# Mutating a minibinder against 6-carboxy-5,6,7,8-tetrahydropterin synthase

The target is 6-carboxy-5,6,7,8-tetrahydropterin synthase from Lactococcus garvieae.

Target sequence: MKRIYRLKFYINASHAIRWEKGIGQKHNHTWEIVCEFKGLNDKFISFFEAEKVVRNILDKFEGTYLNETPTFQNINPTLENVTEVFFERLSQDIKKVDGQLVQVEIAEKPTHIFRIEAEDDL

Starting binder: GLRRLEAAYAALVDAIIKVDPQHREDYDDQLVMMDRIVNEDGLAEAAVRAAKFLVKNGKEALEEFAKPGSPDAKEVEKAIKALRAEVERVLQ

Predicted starting complex, target first:
């Protein structure tokens, strides 16, 4: 039996993809972020506390142009790289509330979705 | 049927496309996402996302793409006002 917590978030942010010859067109998105957690050592997680952890990360990007945030000045803000940054940060921070990150899935638009899963313990 | 919030959002999207057709696909995707939020997450979350859109994308449309005083600029302004009213009604 696996016990998984699933939380869904939205932010509005814009980005432009950097190319060898410059910067692409700026795009505004409503980003959908879905996070899944399990409890460390079979502990229960508070949904409220987990939401605060995720929101604390996301609030740095809400309403921004990602390219001009400190995080993405040196990281090309592709969907894949945005997802990886969130995965790495949330993996660390969720431990503060007895959680373990299982996966992050981000959609920049309804049809473009990227997902990163933690390695299974199977 | 369409909810009043979603209808006002769609009207703003249509008005913005007229002044910024080069981003049409982005705006169409935003409309699809809004419909999904209304159906899956409810009107309160939809109103929050609509507020973010009208503040950022509505403002950008007027400042960067619309000719000041034009009929298309006035249509964007009217749609912003209508959407803001629906956001306020939902969030009170």
């Amino acid at each position: 039996m696996k016990r998984i917590y699933r939380l869904k978030f939205y932010i509005n942010a814009s980005h432009a993809i950097r190319w060898e010859k410059g910067i692409g067109q700026k795009h505004n998105h409503t980003w959908e972020i879905v996070c899944e957690f399990k409890g460390l050592n079979d502990k229960f997680i508070s949904f409220f506390e987990a939401e605060k952890v995720v929101r604390n990360i996301l609030d740095k990007f809400e309403g921004t142009y990602l390219n001009e945030t400190p995080t993405f000045q040196n990281i090309n803000p592709t969907l894949e790289n945005v997802t990886e940054v969130f995965f790495e940060r949330l993996s660390q921070d969720i431990k503060k509330v007895d959680g373990q990150l299982v996966q992050v899935e981000i959609a920049e638009k309804p049809t473009h979705i990227f997902r990163i899963e933690a390695e299974d313990d199977l | 049927g369409l909810r009043r919030l979603e209808a006002a959002y769609a009207a703003l999207v249509d008005a913005i496309i007229k002044v910024d057709p080069q981003h049409r696909e982005d705006y169409d995707d935003q409309l699809v996402m809004m419909d999904r939020i209304v159906n899956e997450d409810g009107l309160a979350e939809a109103a929050v996302r609509a507020a973010k859109f009208l503040v950022k994308n509505g403002k950008e449309a007027l400042e960067e793409f619309a000719k000041p005083g034009s009929p298309d600029a006035k249509e964007v302004e009217k749609a912003i006002k209508a959407l803001r009213a629906e956001v306020e009604r939902v969030l009170q």

Every structure and every effect on binding described here is predicted by computation, not measured.

## Round 1: Q30S/R36F/R49Y

On the binder's helix 2, Q30 hydrogen-bonds to target T30 and R36 forms a salt bridge with target E32. R49, on helix 3, touches target Y10, N12 and E62.

The triple mutation is expected to reduce affinity greatly. No reliable bound structure emerges. Removing several polar links at once may be the cause, and the starting design stays.

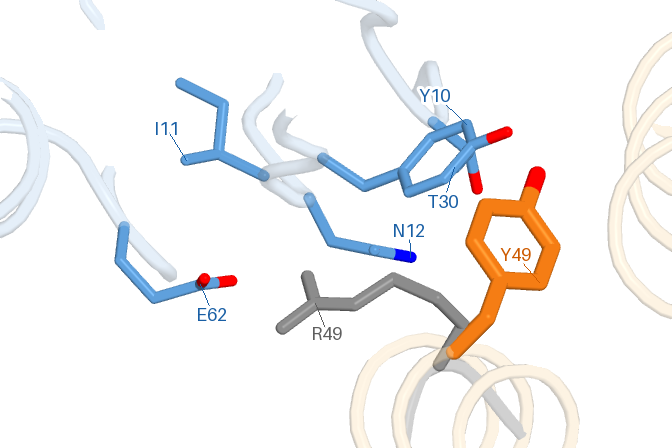
R49Y, laid onto the earlier design's pose near target Y10, N12 and E62, with the old side chain gray, the new one orange and target residues blue. Dashes in these pictures mark polar contacts in a single prediction; the text goes by what most predictions agree on, which may be fewer bonds.

## Round 2: Q30E/R49H/N57Q

Binder Q30 and R49 have those same partners, while N57, on helix 3, rests against target N28.

Predicted affinity falls, so the variant is dropped. E30 keeps the hydrogen bonds to target T30 and Q57 adds one to target N12, but H49 only grazes the target. Losing arginine's reach may outweigh the gain.

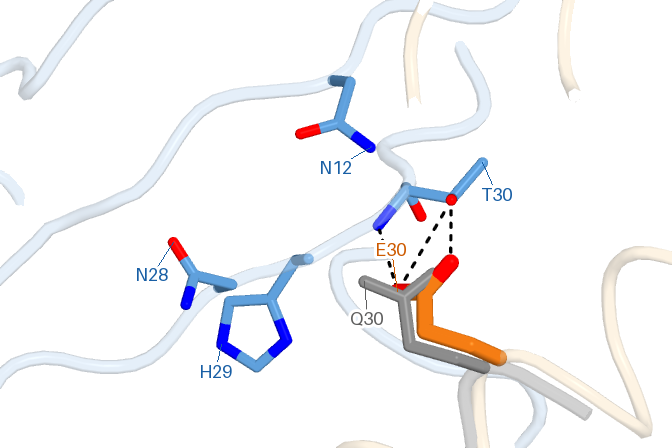
Q30E beside target N28, H29 and T30.

## Round 3: A85D

Binder A85 sits on helix 4, with no lasting target contact.

Affinity is expected to stay about the same. The aspartate also finds no partner, which probably explains this, and it is not kept.

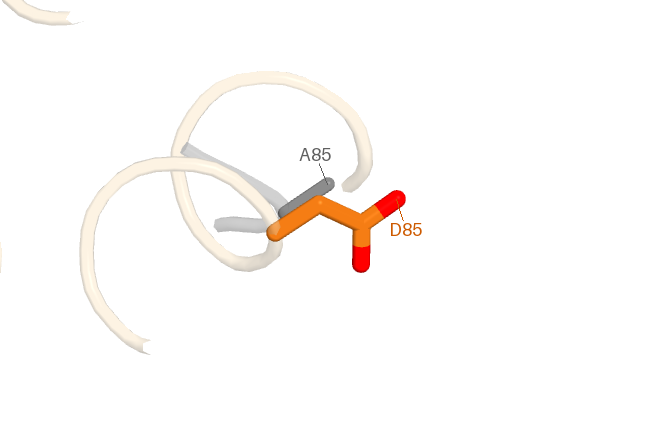
A85D, with no target residue close enough to draw.

## Round 4: Q30Y/R36V/E45W

Binder Q30 bonds to target T30, R36 pairs with target E32, and E45, on helix 3, leans on target Y10.

Together these mutations are expected to reduce affinity, and none is retained. Y30 contacts target N28 and H29, but V36 and W45 scarcely reach the target. The salt bridges to target E32 and from binder E40 to target K8 disappear, a plausible cost.

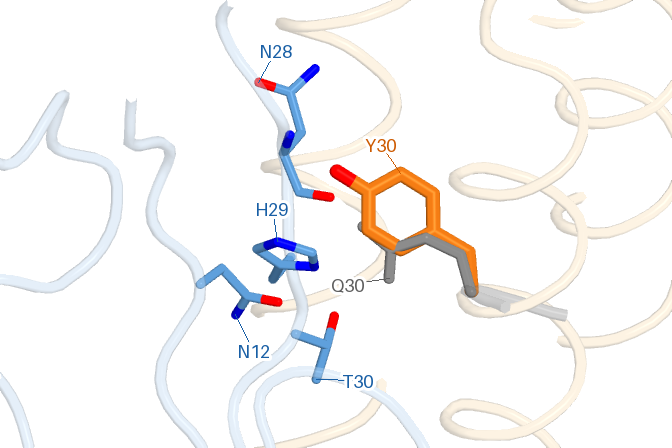
Q30Y among target N12, N28, H29 and T30.

## Round 5: H23S/R49L/K56L

Binder H23, in a loop, hydrogen-bonds to target Q25 and the K26 backbone. R49 spans target Y10, N12 and E62, and K56, on helix 3, lies near the like-charged target K26.

A drop in affinity is predicted, leaving the starting design in place. L56 removes the repulsion and meets target N12, A13 and G63. However, S23 and L49 give up their predecessors' polar links, perhaps costing more.

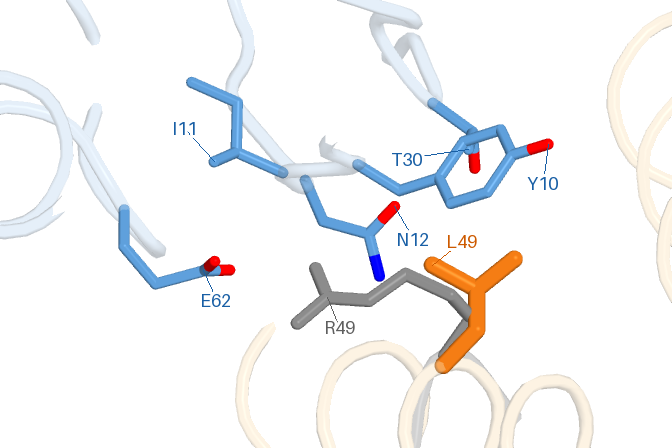
R49L near target Y10, N12, T30 and E62.

## Round 6: M33F/F65G/P68E

Binder M33, on helix 2, lies against target T30 and P110. F65 on helix 3 and P68 in a loop make no sustained target contact.

This combination is expected to reduce affinity and is discarded. F33 additionally reaches target Y10, E32 and K109, but binder Q30 loses its hold on target H29 and T30. Glycine could also destabilize helix 3.

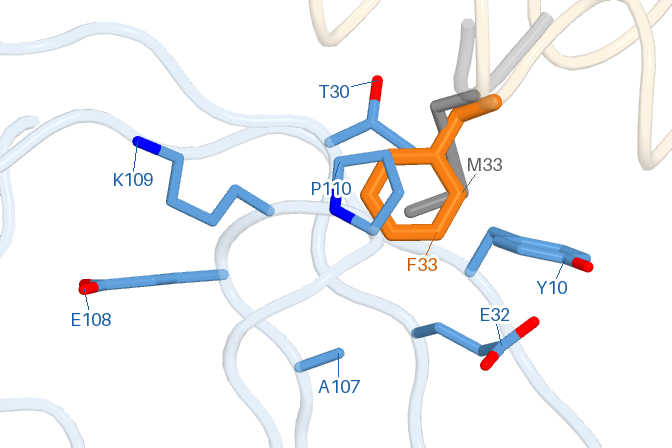
M33F near target Y10, T30, E32, K109 and P110.

## Round 7: M33F

Now binder M33, touching target T30 and P110, is mutated alone.

Again the prediction is reduced affinity, and methionine stays. The ring makes the same broad contacts, while binder Q30 loses its bond to the target T30 backbone and binder D41 sits less closely against target Y10. A rigid ring may displace neighbors that flexible methionine accommodates.

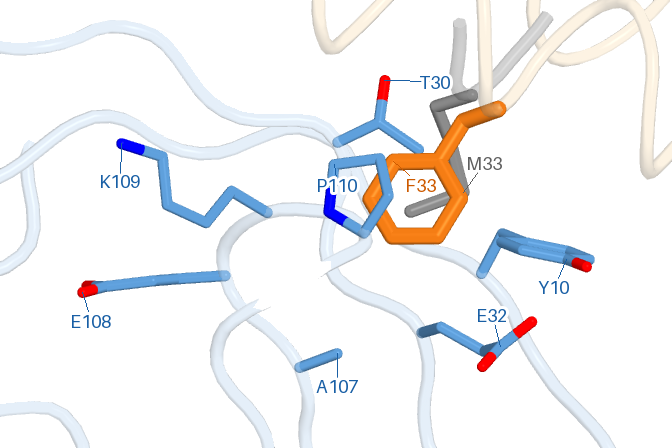
M33F alone, beside target Y10, T30, E32 and P110.

## Round 8: F53T

Binder F53, on helix 3, only brushes target N12.

Threonine is expected to enhance affinity, making this the best design so far. T53 settles against target N12, binder Q30 shifts from target T30 toward N28, and binder M33 reaches target E32, although binder E40 loses its salt bridge to target K8. The smaller residue may let the helices seat differently in this background.

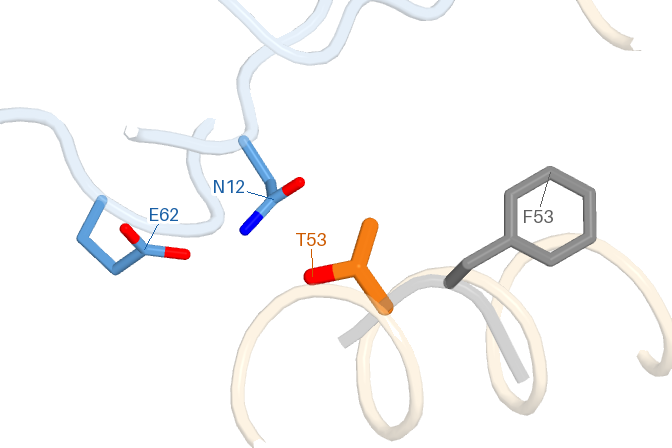
F53T near target N12 and E62.

## Round 9: M33F

With T53 present, binder M33 touches target T30, E32, K109 and P110.

Little change in affinity is expected, and the mutation is not adopted. F33 has the same partners, so it seems to add nothing. Compared with round 7, this shows that a mutation's predicted effect can depend on its background.

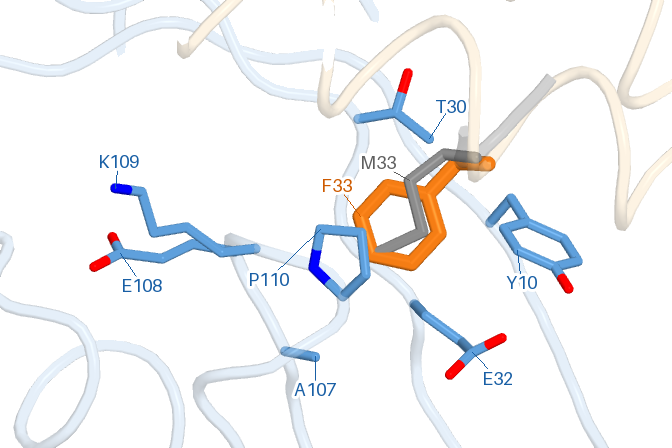
M33F beside target T30, E32, K109 and P110.

## Round 10: Y27F/M33L/I37L

All lie on binder helix 2: Y27 skims target N28, M33 covers target T30, E32, K109 and P110, and I37 rests on target Y10.

Predicted affinity drops sharply, and the T53 design stands. F27 and L37 keep similar contacts, but L33 retains only target T30, and binder Q30 pulls away from target N28 and H29. Leucine may be too short for position 33, though it is not tested alone.

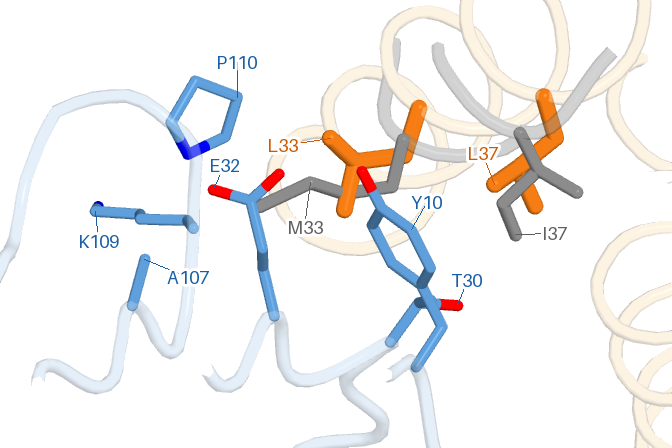
M33L and I37L near target Y10, T30, E32 and P110.

## Round 11: D26E/D29E/R49L

On binder helix 2, D26 hydrogen-bonds to target H27 and D29 lies against target K109 and P110. R49 now rests on target E62, near the like-charged target R55.

The set is expected to reduce affinity and is not carried forward. E26 adds hydrogen bonds to target N28, E29 forms a salt bridge with target K109, and L49 still meets target E62. Yet binder Q30 leaves target H29 and binder N57 leaves target N28, so the longer acids may disturb the surrounding fit.

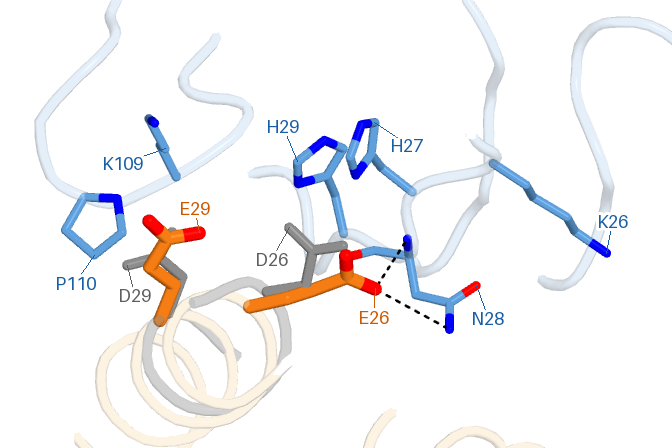
D26E and D29E near target H27, N28, K109 and P110.

## Round 12: A50H

Binder A50, on helix 3, lightly touches target N12.

A large loss of affinity is expected, so alanine remains. H50 hydrogen-bonds to target N12 and T30, but binder Q30, A46 and R49 lose contact with target H29, Y10 and E62, respectively. The ring probably acts as a wedge.

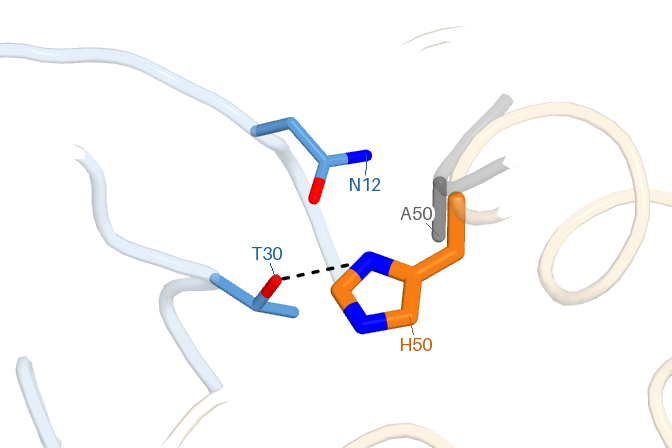
A50H beside target N12 and T30.

## Round 13: Y27L/R36T/R49T

Binder Y27 skims target N28, R36 pairs with target E32 and touches P110, and R49 rests on target E62.

These mutations are expected to reduce affinity severely and are dropped. L27 and T36 have no stable partners, T49 hardly reaches the target, and binder D41 loses its hydrogen bond to target Y10. The shorter side chains likely cannot span the gap.

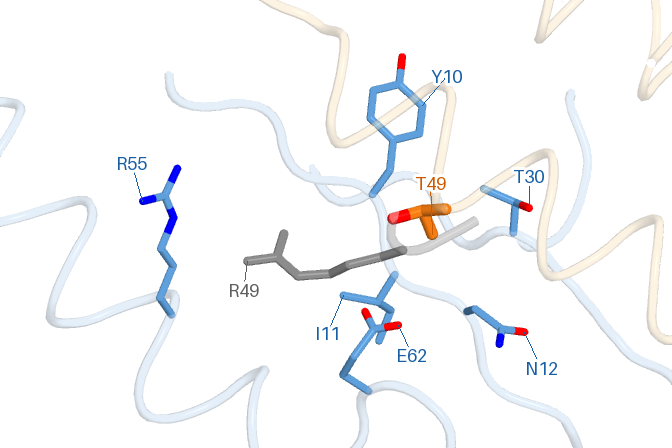
R49T near target N12, R55 and E62.

## Round 14: D29Y/L43I/R49W

Binder D29 meets target K109 and P110, the loop residue L43 touches target Y10, and R49 lies against target E62.

Affinity is predicted to fall steeply, and the T53 design remains. The complex cannot be modelled reliably. Bulky rings replacing charged residues may fit poorly, but no contacts are available to confirm this.

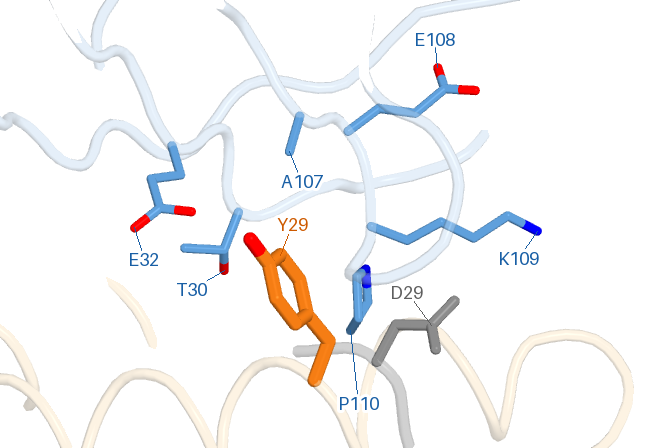
D29Y near target E32, K109 and P110.

## Round 15: Q30M/L43D/T53F

Binder Q30 touches target N28 and H29 and hydrogen-bonds to the N28 backbone. L43 rests on target Y10, and T53 on target N12.

The combination is expected to enhance affinity and becomes the best design so far. M30 lies against target N28 and H29, while D43 makes no lasting contact. The restored F53, which originally only brushed target N12, now also covers target A13, N28 and G63. Methionine may help the ring settle there, but the mutations are not tested separately.

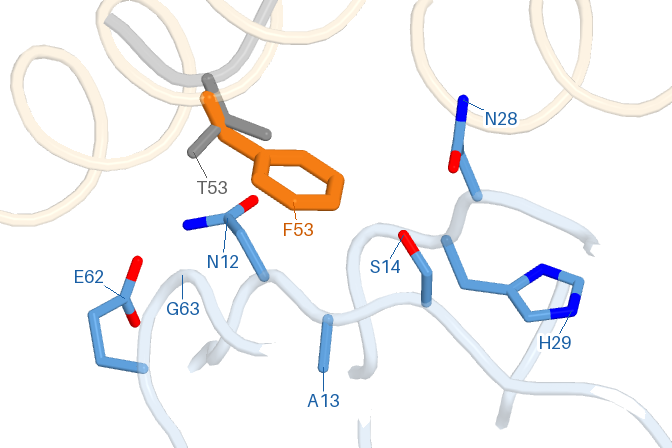
T53F among target N12, A13, N28 and G63.

## Round 16: A50V

In this new background, binder A50 grazes target N12 and T30.

Valine is expected to reduce affinity and is not kept. It makes only faint contacts, while binder F53 loses target A13 and N28, and binder N57 also loses target N28. As with histidine, extra bulk seems to hold helix 3 away.

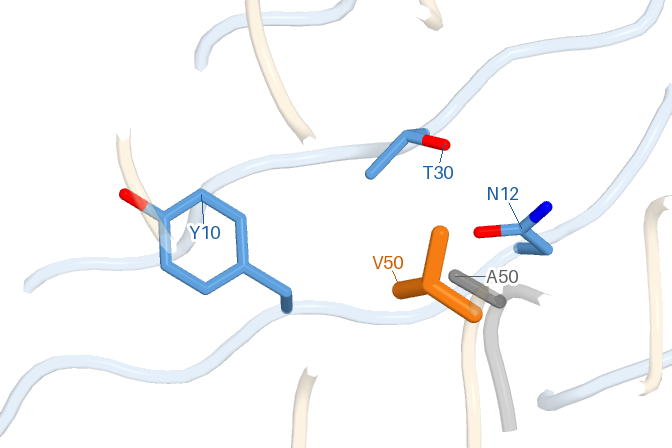
A50V near target Y10, N12 and T30.

## Round 17: H23Q

Binder H23 hydrogen-bonds from its loop to target Q25.

Predicted affinity is essentially unchanged, so histidine stays. Q23 bonds to the target K26 backbone instead, apparently an even trade.

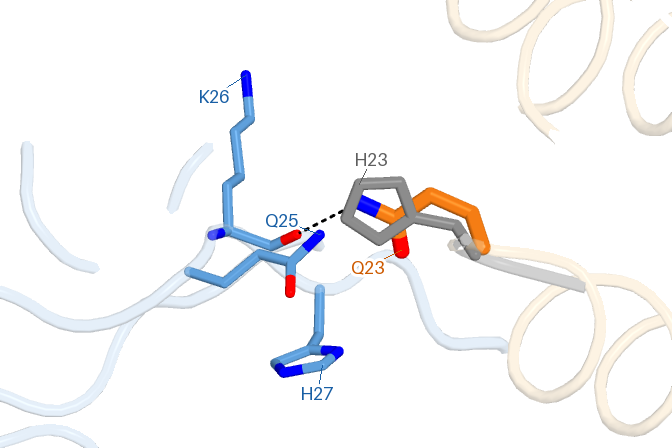
H23Q beside target Q25, K26 and H27.

## Round 18: E77R

Binder E77, on helix 4, has no persistent target contact.

The charge reversal is expected to leave affinity about level and is not adopted. R77 likewise finds no partner, probably being too distant to matter.

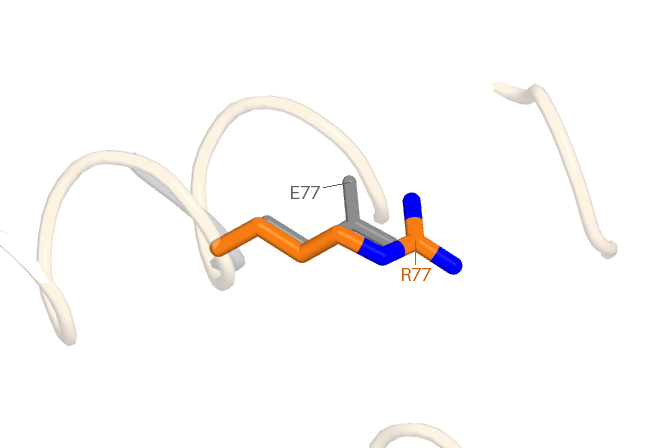
E77R, with no target residue near enough to draw.

## The final design

The best design overall comes from round 15. With F53 restored, it differs from the start only by Q30M/L43D, yet it is expected to bind far more tightly, with a confidently modelled interface.

Final binder: GLRRLEAAYAALVDAIIKVDPQHREDYDDMLVMMDRIVNEDGDAEAAVRAAKFLVKNGKEALEEFAKPGSPDAKEVEKAIKALRAEVERVLQ

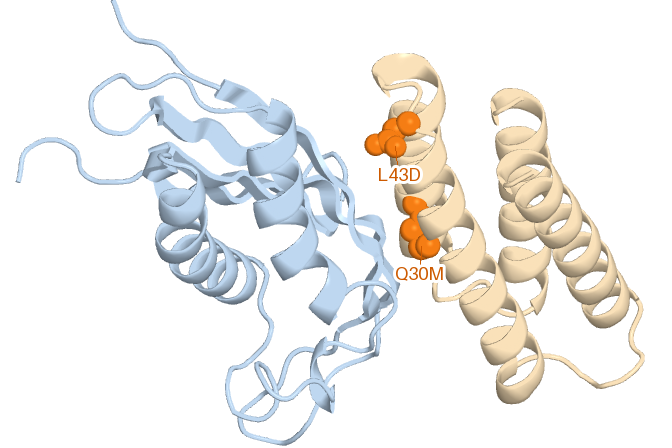
The final complex, with the target pale blue, the binder pale orange and side chains that differ from the start as orange spheres.

## What this target wants from a binder

The predictions favor hydrophobic side chains at the center: binder M30 against target N28 and H29, F53 across target N12, A13, N28 and G63, and I37 on target Y10. Position 33 suits methionine, which spans target T30, E32, K109 and P110. Phenylalanine there is neutral at best, and threonine can serve at 53 alongside Q30.

Around this center, the models favor complementary polar groups. Binder R36 pairs with target E32, and binder E40 and D41 with target K8. Binder D41, D26 and H23 hydrogen-bond to target Y10, H27 and Q25, respectively, and glutamine works about equally well at 23. Every variant replacing binder R36 or R49 is predicted to bind more weakly, though always with other mutations present.

The predictions argue against enlarging binder A50, and against adding contacts that dislodge neighboring ones. The mutations tried on helix 4, away from the target, offer no predicted gain.